Minibinder mutations at the interface with YbeY

The target is endoribonuclease YbeY from Eubacteriales.

Target sequence: MKHAIYFQNRQKVVSITPAIRALVRRAVAETLREEAFPHPAEISVSFVDSEEIHALNLSYRGKDKPTDVLSFPMAREEEAGDIDPGNGAVLLGDIVICAEKAISQAQEYGHSPEREFAFLAVHSTLHLLGYDHESAAEDEVYMNQTQEKILTKIGATRT

Starting binder sequence: SDARVEALLRQLRRVVAQGPDDPKMLERLAGMTAILRALERDDSPEAAAGRREVRAALRRLREERREQRRRDERR

Predicted structure:
């Protein structure tokens, strides 16, 4: 199954290398495969600075502070999906990653930058699929286990 | 309630009335998605109609994004 995963780099503070993009693409695709998503999906991934994600976090969640990632789901089951007639993909939504926060978290946790971007991509894809660790405790355990499984499978280990 | 739904839809219509602008595309997306979430737990007919309106607006925004990608690819 071929997913349409698009990137947009909207910031200049952190270099978004081909390695980062490649691992993020694998992270998203493997999450969809692990969750048995039944369609080709379209997902847009944007890399932003702290200032832009701060504004988005305020607008979307009402929180006047930066964050590391935001997910904006588009598909809902109560009506027919938004199918791209050119490629048959269901529009799943947007992932917005704060590049600066990914770097600082990688340093804090002792991970490579690539692994941290991949982790945020897996985490946010699970959110696009409807998991929410803040409002459902069983989702937290499932998400933690599933994130580690996927990261191991794509070669983004904890080193 | 009906008044809360109407206020949210008025907000949506302001966002939709503006044309696309790449620097503001993610803010428009965030705003529309926030309105959809605010309507999710309201089971009134007004909220159901509102959710359909917001989803239609989100679909149009994604079409604008596809067009922007095509223009960027021609550079």
């Amino acid at each position: 199954m071929k997913h349409a995963i698009y990137f947009q780099n909207r910031q200049k503070v952190v270099s978004i290398t081909p390695a980062i993009r490649a691992l993020v693409r694998r992270a998203v695709a493997e999450t969809l495969r692990e969750e048995a998503f039944p369609h080709p999906a379209e997902i847009s991934v944007s890399f932003v600075d702290s200032e832009e994600i701060h504004a988005l976090n305020l607008s979307y969640r009402g929180k006047d502070k930066p964050t590391d990632v935001l997910s904006f789901p588009m598909a809902r089951e109560e009506e027919a999906g938004d199918i791209d007639p050119g490629n048959g993909a269901v529009l799943l939504g947007d992932i917005v990653i704060c590049a600066e926060k990914a770097i600082s978290q990688a340093q804090e946790y002792g991970h490579s930058p690539e692994r941290e971007f991949a982790f945020l991509a897996v985490h946010s894809t699970l959110h696009l699929l409807g998991y929410d660790h803040e409002s459902a405790a069983e989702d937290e355990v499932y998400m933690n286990q599933t994130q580690e499984k996927i990261l191991t499978k794509i070669g983004a280990t904890r080193t | 309630s009906d008044a809360r739904v109407e206020a949210l839809l008025r907000q949506l219509r302001r966002v939709v009335a503006q044309g696309p602008d790449d620097p503001k595309m993610l803010e428009r997306l965030a705003g529309m998605t926030a309105i959809l979430r605010a309507l999710e737990r309201d089971d009134s007919p007004e909220a159901a109609a509102g959710r359909r309106e917001v989803r239609a607006a989100l679909r149009r925004l994604r079409e604008e994004r596809r067009e922007q990608r095509r223009r960027d690819e021609r550079r």

Every structure and outcome here is a computed prediction, not a laboratory measurement.

Trial 1 makes the binder mutations P23D and E27M. The backbone of loop residue P23 hydrogen-bonds to target R10, while E27, in helix 2, grazes target A55 and L56. Is this pair bad news for predicted binding?

Result: No, it is good news, and this variant becomes the parent, the design on which further mutations are made. D23 keeps the backbone bond and M27 packs against target A55 and L56, although binder D22 loses its salt bridge to target R10. Methionine probably suits that nonpolar patch better than glutamate, but either mutation could be responsible.

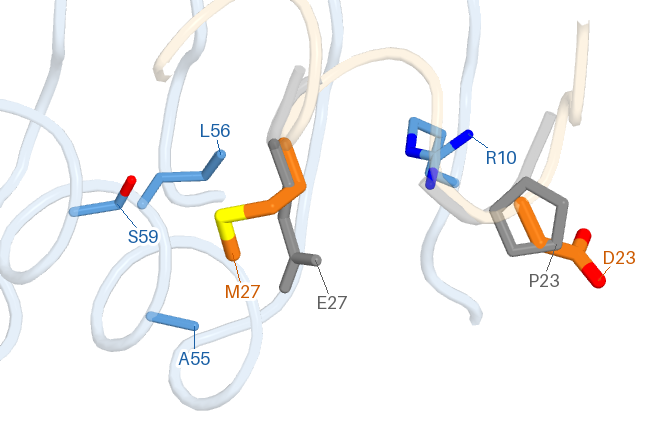
P23D and E27M near target R10, A55, L56 and S59, with old side chains gray, new ones orange and target residues blue. Here and below, any dashes link polar atoms that lie close in one sampled model; the text follows the consensus of the predictions, so the two can differ.

Trial 2 introduces L29P and R52D. L29, in helix 2, rests against target F72 and D94; R52, in helix 3, has no lasting target contact. Is YbeY expected to be bound less tightly?

Result: Yes, far less tightly in the prediction, so the parent stays. No reliable binding arrangement emerges. Proline lacks the backbone hydrogen a helix needs, so it may distort helix 2 while also removing leucine's packing.

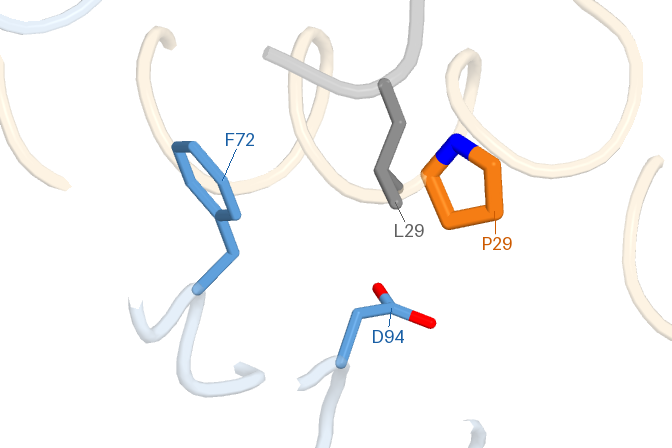
L29P beside target F72 and D94.

Trial 3 makes R59K in helix 3, where the arginine lightly brushes target M74, G81, D82 and L91. Should it get priority when choosing binders to make?

Result: Not particularly; predicted binding is about the same, and the parent stays. K59 lies against target D82 and forms a salt bridge with it. Keeping the positive charge probably makes this a nearly equivalent exchange.

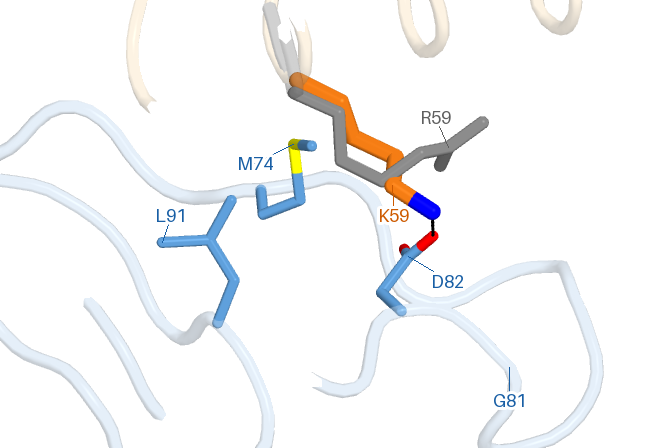
R59K near target M74, G81, D82 and L91.

Trial 4 places R37I and E40I in helix 2. In the parent, R37 just reaches target Y60 and E40 skims target A75. Does this spell trouble for predicted binding?

Result: Yes, serious trouble, and both mutations are dropped. The variant cannot be placed on YbeY with confidence. The faint original contacts do not explain this, though replacing charges with branched, nonpolar side chains may destabilize the helix.

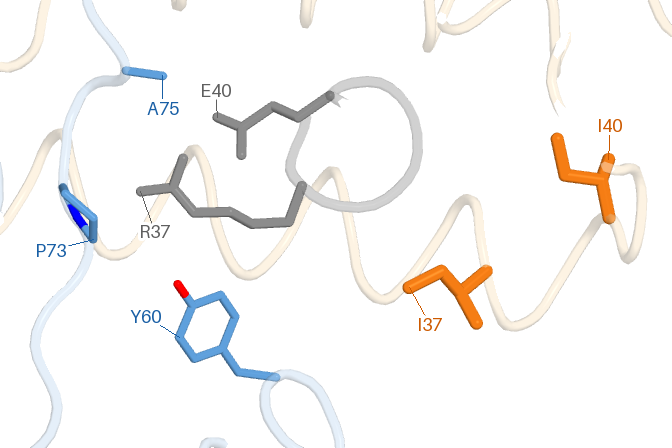
R37I and E40I, laid onto the parent's pose, near target Y60, P73 and A75.

Trial 5 changes helix 3 with R52T and L58F. R52 has no steady partner on YbeY, whereas L58 leans on target M74. Will the modelled grip loosen?

Result: No, it is predicted to be about equally tight, and the parent is retained. T52 remains unengaged, and F58 still meets target M74, suggesting room for either hydrophobic side chain. Nearby, binder R62 shifts its salt bridge from target D94 to target E42.

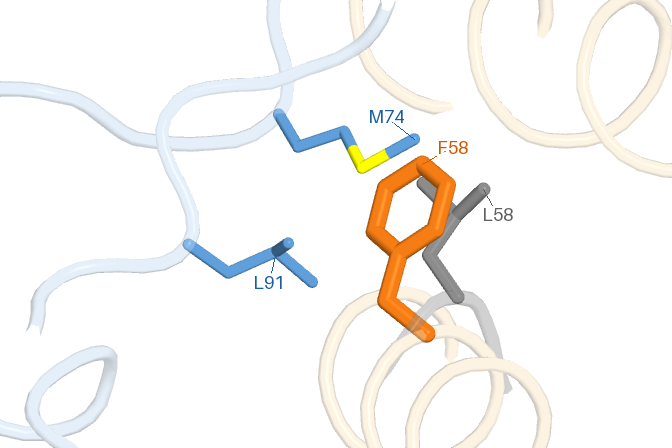
L58F beside target M74 and L91.

Trial 6 combines D23Y with A30L. D23 bonds through its backbone to target R10, and A30, in helix 2, sits against target F72. Is this variant worth prioritizing?

Result: No, set it aside; predicted binding falls sharply. The binder adopts a different pose, with Y23 against target R10, S46, V48 and E52, hydrogen-bonding to the last, and L30 against target Y60 and F72. One or both larger side chains may not fit the original arrangement.

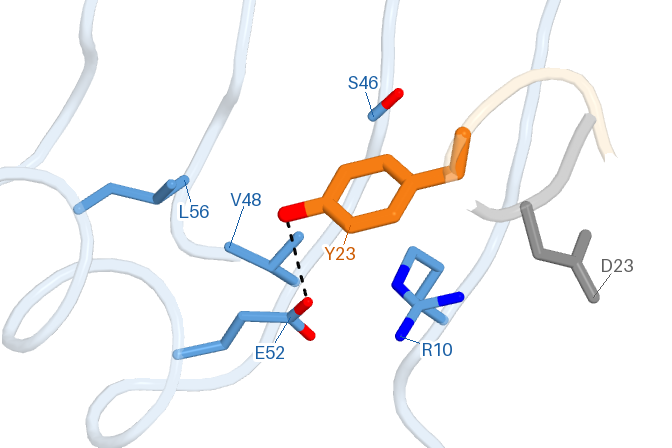
D23Y near target R10, S46, V48, E52 and L56, with the parent laid onto the variant's pose.

Trial 7 pairs L29Y with E63I. L29 contacts target F72 and D94, while E63, in helix 3, makes no consistent contact. Is this bad news for the computed interaction?

Result: Yes, very bad news, and the parent stands. The prediction settles on no trustworthy complex. Tyrosine may be too bulky or polar for the space leucine fills, although a cost from E63I cannot be excluded.

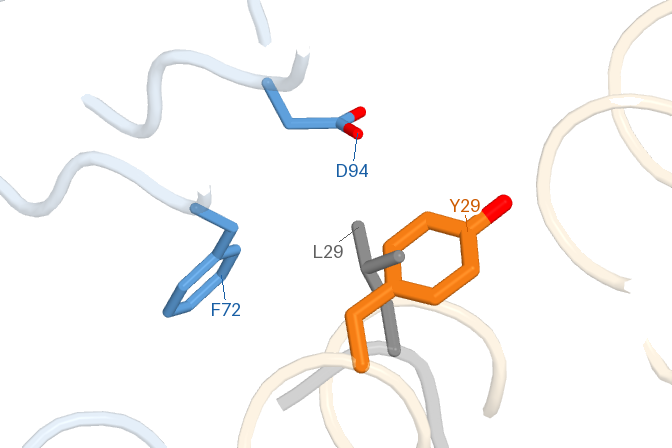
L29Y beside target F72 and D94.

Trial 8 makes A30G and R55E. A30 touches target F72, and R55, in helix 3, lies along target M74. Is a weaker hold on YbeY predicted?

Result: Yes, a much weaker one is predicted, with no dependable pose, and neither mutation is kept. Glycine removes alanine's methyl group and tends to loosen helices. The charge reversal may also bring repulsion from acidic target residues such as E77 and D82.

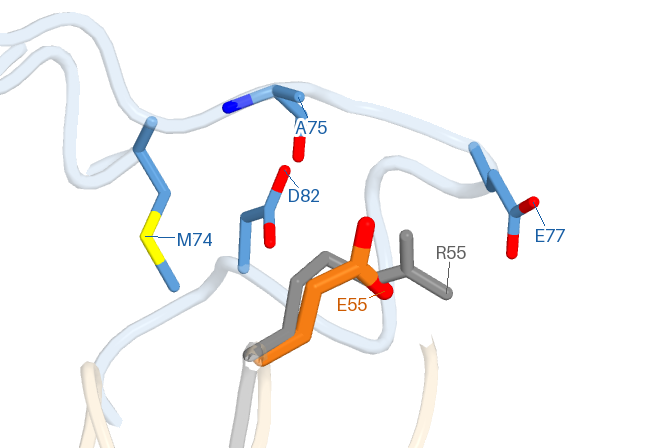
R55E, laid onto the parent's pose, near target M74, A75, E77 and D82.

Trial 9 introduces L26K and R37M, both in helix 2. L26 nestles among target R10, L56 and V96, while R37 grazes target Y60. Should this pair move up the queue?

Result: No, leave it out; expected binding drops steeply, and the binder's placement becomes uncertain. A likely reason is that lysine puts a positive charge into a largely nonpolar site beside the positive target R10. The effect of R37M is not separated.

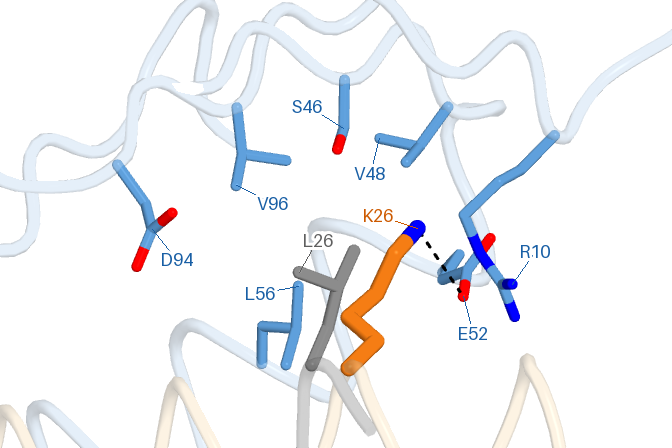
L26K among target residues including R10, L56 and V96.

Trial 10 combines L26Y with R65G. L26 packs against target R10, L56 and V96. R65, in helix 3, hydrogen-bonds to target S44 and forms a salt bridge with target D94. Do these mutations hurt predicted binding?

Result: Yes, severely; no convincing pose is found, and the parent remains. Tyrosine may crowd the leucine site, while glycine gives up arginine's polar contacts and may weaken the helix. Either could account for the loss.

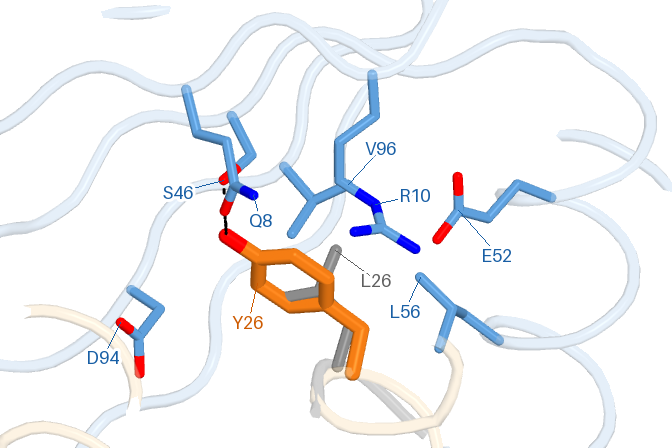
L26Y among target residues including R10, L56 and V96.

Trial 11 makes A30Y alone, replacing the alanine that rests on target F72. Is YbeY predicted to be held less tightly?

Result: Yes, modelled binding is far weaker, so alanine stays. Y30 reaches target L56, Y60, F72, M74, D94 and V96, and hydrogen-bonds to D94. However, binder L29 loses target F72 and D94, and binder T33 loses target Y60. The ring appears to make its contacts by displacing its neighbors, so a residue can touch more of the target while the design gets worse.

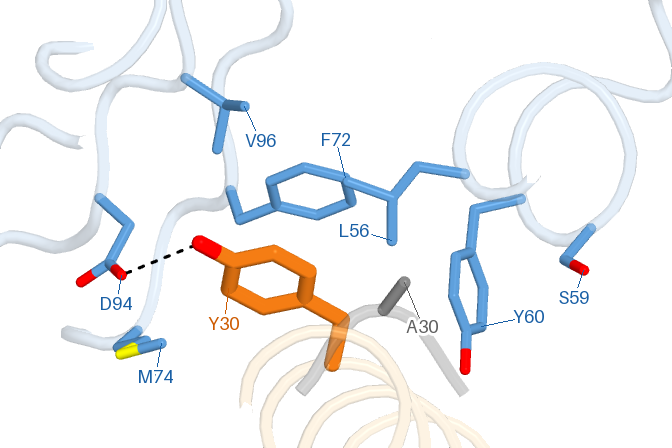
A30Y among target L56, S59, Y60, F72, M74, D94 and V96.

Trial 12 makes R62Y in helix 3. The arginine hydrogen-bonds to the backbone of target F72, lies against target L91 and G93, and forms a salt bridge with target D94. Does this mutation deserve priority?

Result: Yes; predicted binding rises, and this becomes the parent. Y62 packs against target M74, L91 and D94 and hydrogen-bonds to D94, while binder R69 gains a salt bridge to target E42. The aromatic ring probably suits the nonpolar methionine and leucine, with its hydroxyl still offering the aspartate a partner.

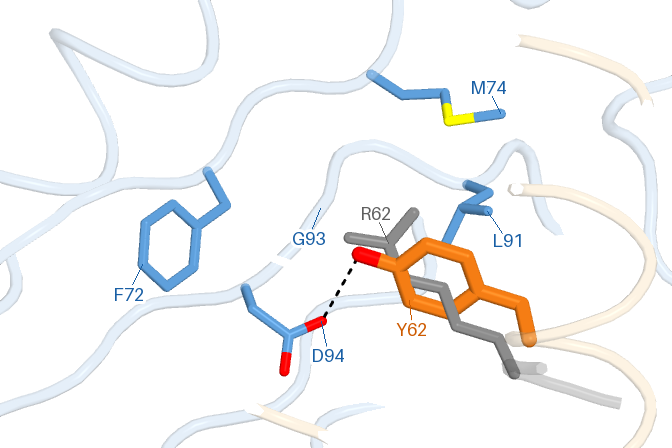
R62Y near target F72, M74, L91, G93 and D94.

Trial 13 pairs D23G with A30Q. D23 makes its backbone bond to target R10, and A30 contacts target F72. Is this bad news for modelled binding?

Result: Yes, it is, and the parent is unchanged. G23 keeps the bond. Q30 touches target L56, S59, Y60 and F72 and hydrogen-bonds to the Y60 backbone. As with leucine and tyrosine, extra bulk at binder position 30 may be costly, though glycine could also make the loop too flexible.

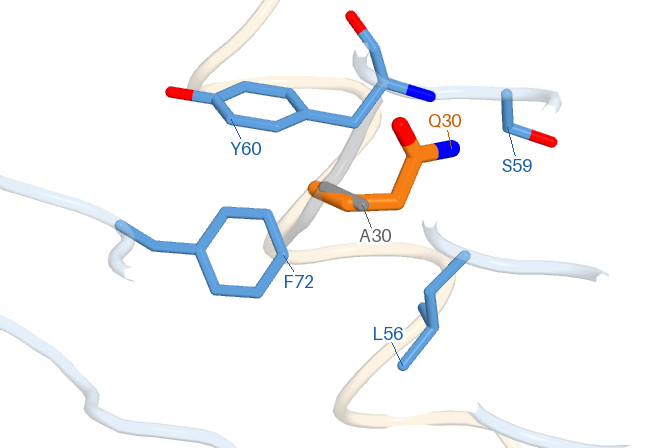
A30Q near target L56, S59, Y60 and F72.

Trial 14 alters helix 3 with R65L and R70A. R65 bonds to target S44 and D94, whereas R70 has no persistent contact. Should a looser complex be expected?

Result: Yes, a far looser one is predicted, with no well-defined pose, and the pair is discarded. Leucine favors helices but, like glycine, cannot replace arginine's hydrogen bond or salt bridge. That points to the polar contacts, although R70A may contribute.

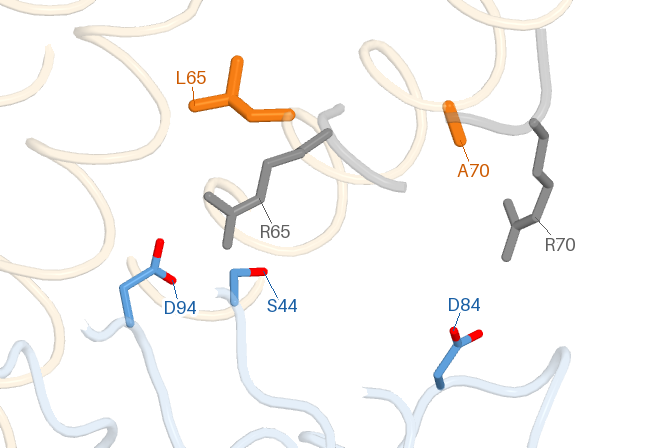
R65L and R70A, laid onto the parent's pose, near target S44, D84 and D94.

Trial 15 introduces D23W and R37Y. D23 bonds to target R10 through its backbone, and in the current parent R37 both touches and hydrogen-bonds to target Y60. Should this variant be made ahead of others?

Result: No, pass it over; computed binding falls. W23 retains the backbone bond, but Y37 finds no steady partner. Losing contact with target Y60 may matter, as may placing a large hydrophobic ring in the loop without new packing.

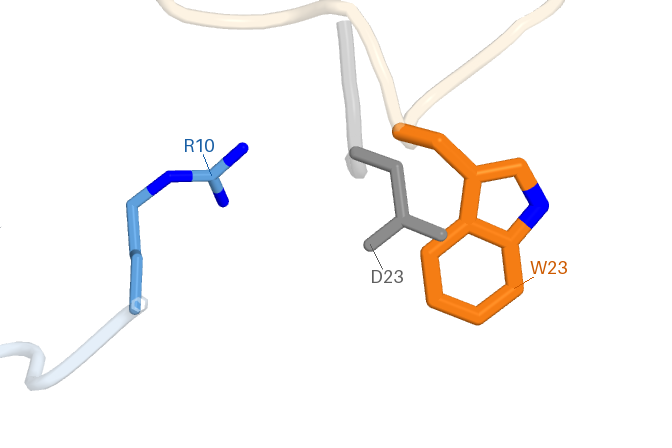
D23W beside target R10.

Trial 16 makes D23T and Y62R. D23 has its backbone bond to target R10, while Y62 contacts target M74 and L91 and hydrogen-bonds to target D94. Does predicted binding suffer?

Result: Yes, it does, so the parent stays. T23 keeps the backbone bond, and R62 recovers its earlier contacts with target F72, L91, G93 and D94. Binder D22 also regains its salt bridge to target R10. The decline fits the preference for tyrosine in trial 12, though D23T may share the blame.

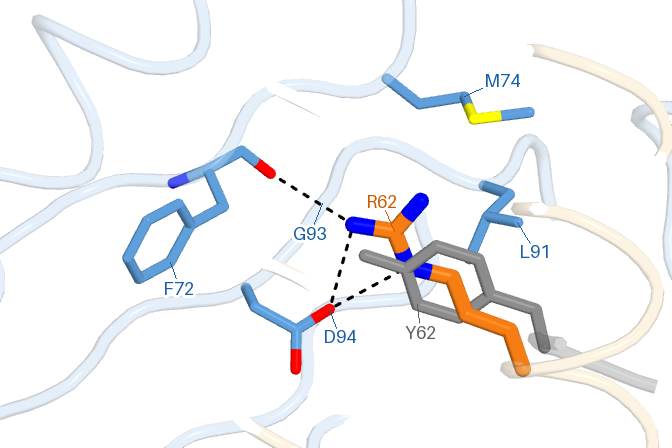
Y62R near target F72, M74, L91, G93 and D94.

Trial 17 makes A34L in helix 2, where alanine sits against target Y60. Will YbeY be bound less tightly in the prediction?

Result: No, predicted binding is about as tight, and the mutation is not carried forward. L34 still meets target Y60, which gains contact with binder A30 and loses its hydrogen bond to binder R37. This position seems to have room for a larger side chain without rewarding it.

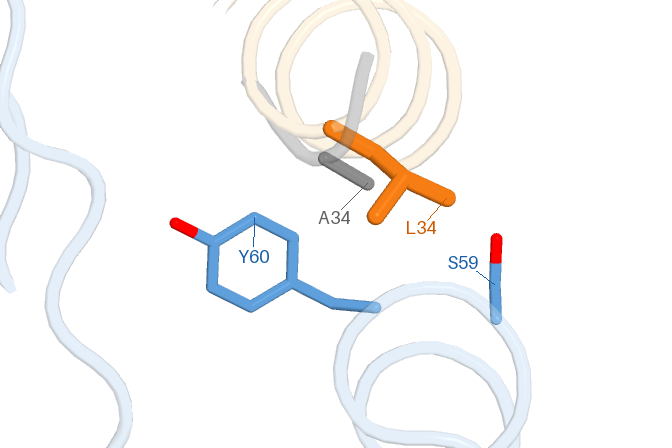
A34L beside target S59 and Y60.

Trial 18 combines G31E with D42I. G31, in helix 2, only brushes target S59, and binder D42 lies in a loop without lasting target contact. Is this pair one to prioritize?

Result: Yes; predicted binding improves, and the variant becomes the parent. The contacts do not explain why: E31 still only skims target S59, I42 remains unengaged, and binder R37 loses its hydrogen bond to target Y60. Replacing glycine may steady helix 2, but neither mutation is tested alone.

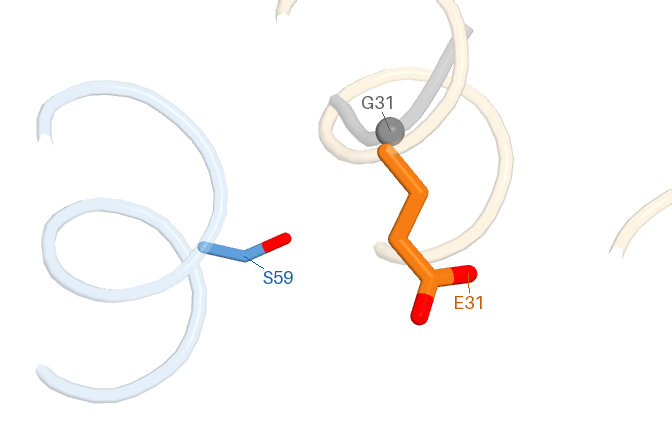
G31E beside target S59.

Trial 19 introduces E31V and R65D. E31 grazes target S59, while R65 hydrogen-bonds to target S44 and pairs with the charge of target D94. Is this bad news for expected binding?

Result: Yes, it is, and the parent is kept. V31 remains in marginal contact with target S59, and D65 holds neither of arginine's partners. Aspartate may also be repelled by target D94, while valine is a relatively poor helix former.

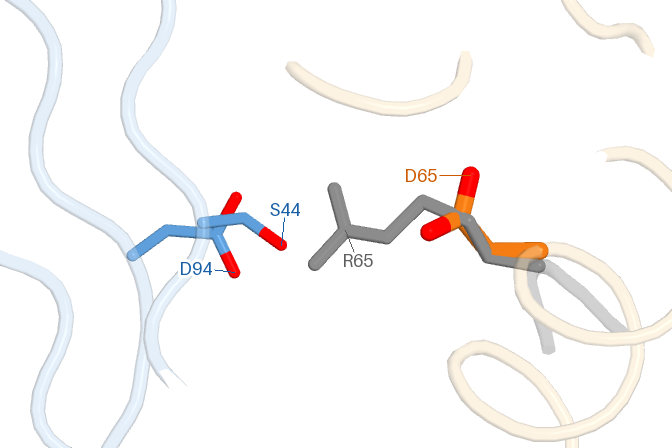
R65D near target S44 and D94.

The best design overall comes from trial 18. It carries P23D, E27M, G31E, D42I and R62Y, has a confidently modelled interface, and is predicted to bind far better than the starting binder.

Final binder sequence: SDARVEALLRQLRRVVAQGPDDDKMLMRLAEMTAILRALERIDSPEAAAGRREVRAALRRLYEERREQRRRDERR

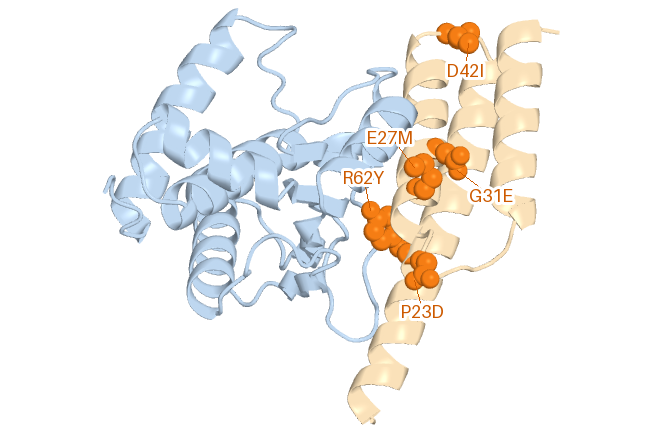
The whole final complex, with YbeY pale blue, the binder pale orange and side chains that differ from the start as orange spheres.

Against YbeY, the predictions favor a closely fitting, mostly nonpolar face on binder helix 2. Binder L26 sits among target R10, L56 and V96, binder M27 covers target A55 and L56, and binder L29, A30, T33 and A34 line the surface around target F72 and Y60. Alanine appears to be the preferred size at position 30, whereas position 34 tolerates leucine. In the preceding loop, position 23 bonds to target R10 through its backbone, and the best variants carry aspartate there.

On helix 3, they favor leucine or phenylalanine at 58 against target M74, and tyrosine at 62 to combine nonpolar packing with a hydrogen bond to target D94. Positive side chains match the surrounding acidic surface: arginine or lysine at 59 for target D82, R65 for target D94, R66 for target E42 and D84, and R69 for target E42.

The clearest thing to avoid is a large ring at binder position 30. With less certainty, because these mutations come in pairs, the predictions also disfavor glycine, leucine or glutamine at 30, lysine or tyrosine at 26, proline or tyrosine at 29, replacing R37, reversing the charge at 55, and giving up arginine at 65.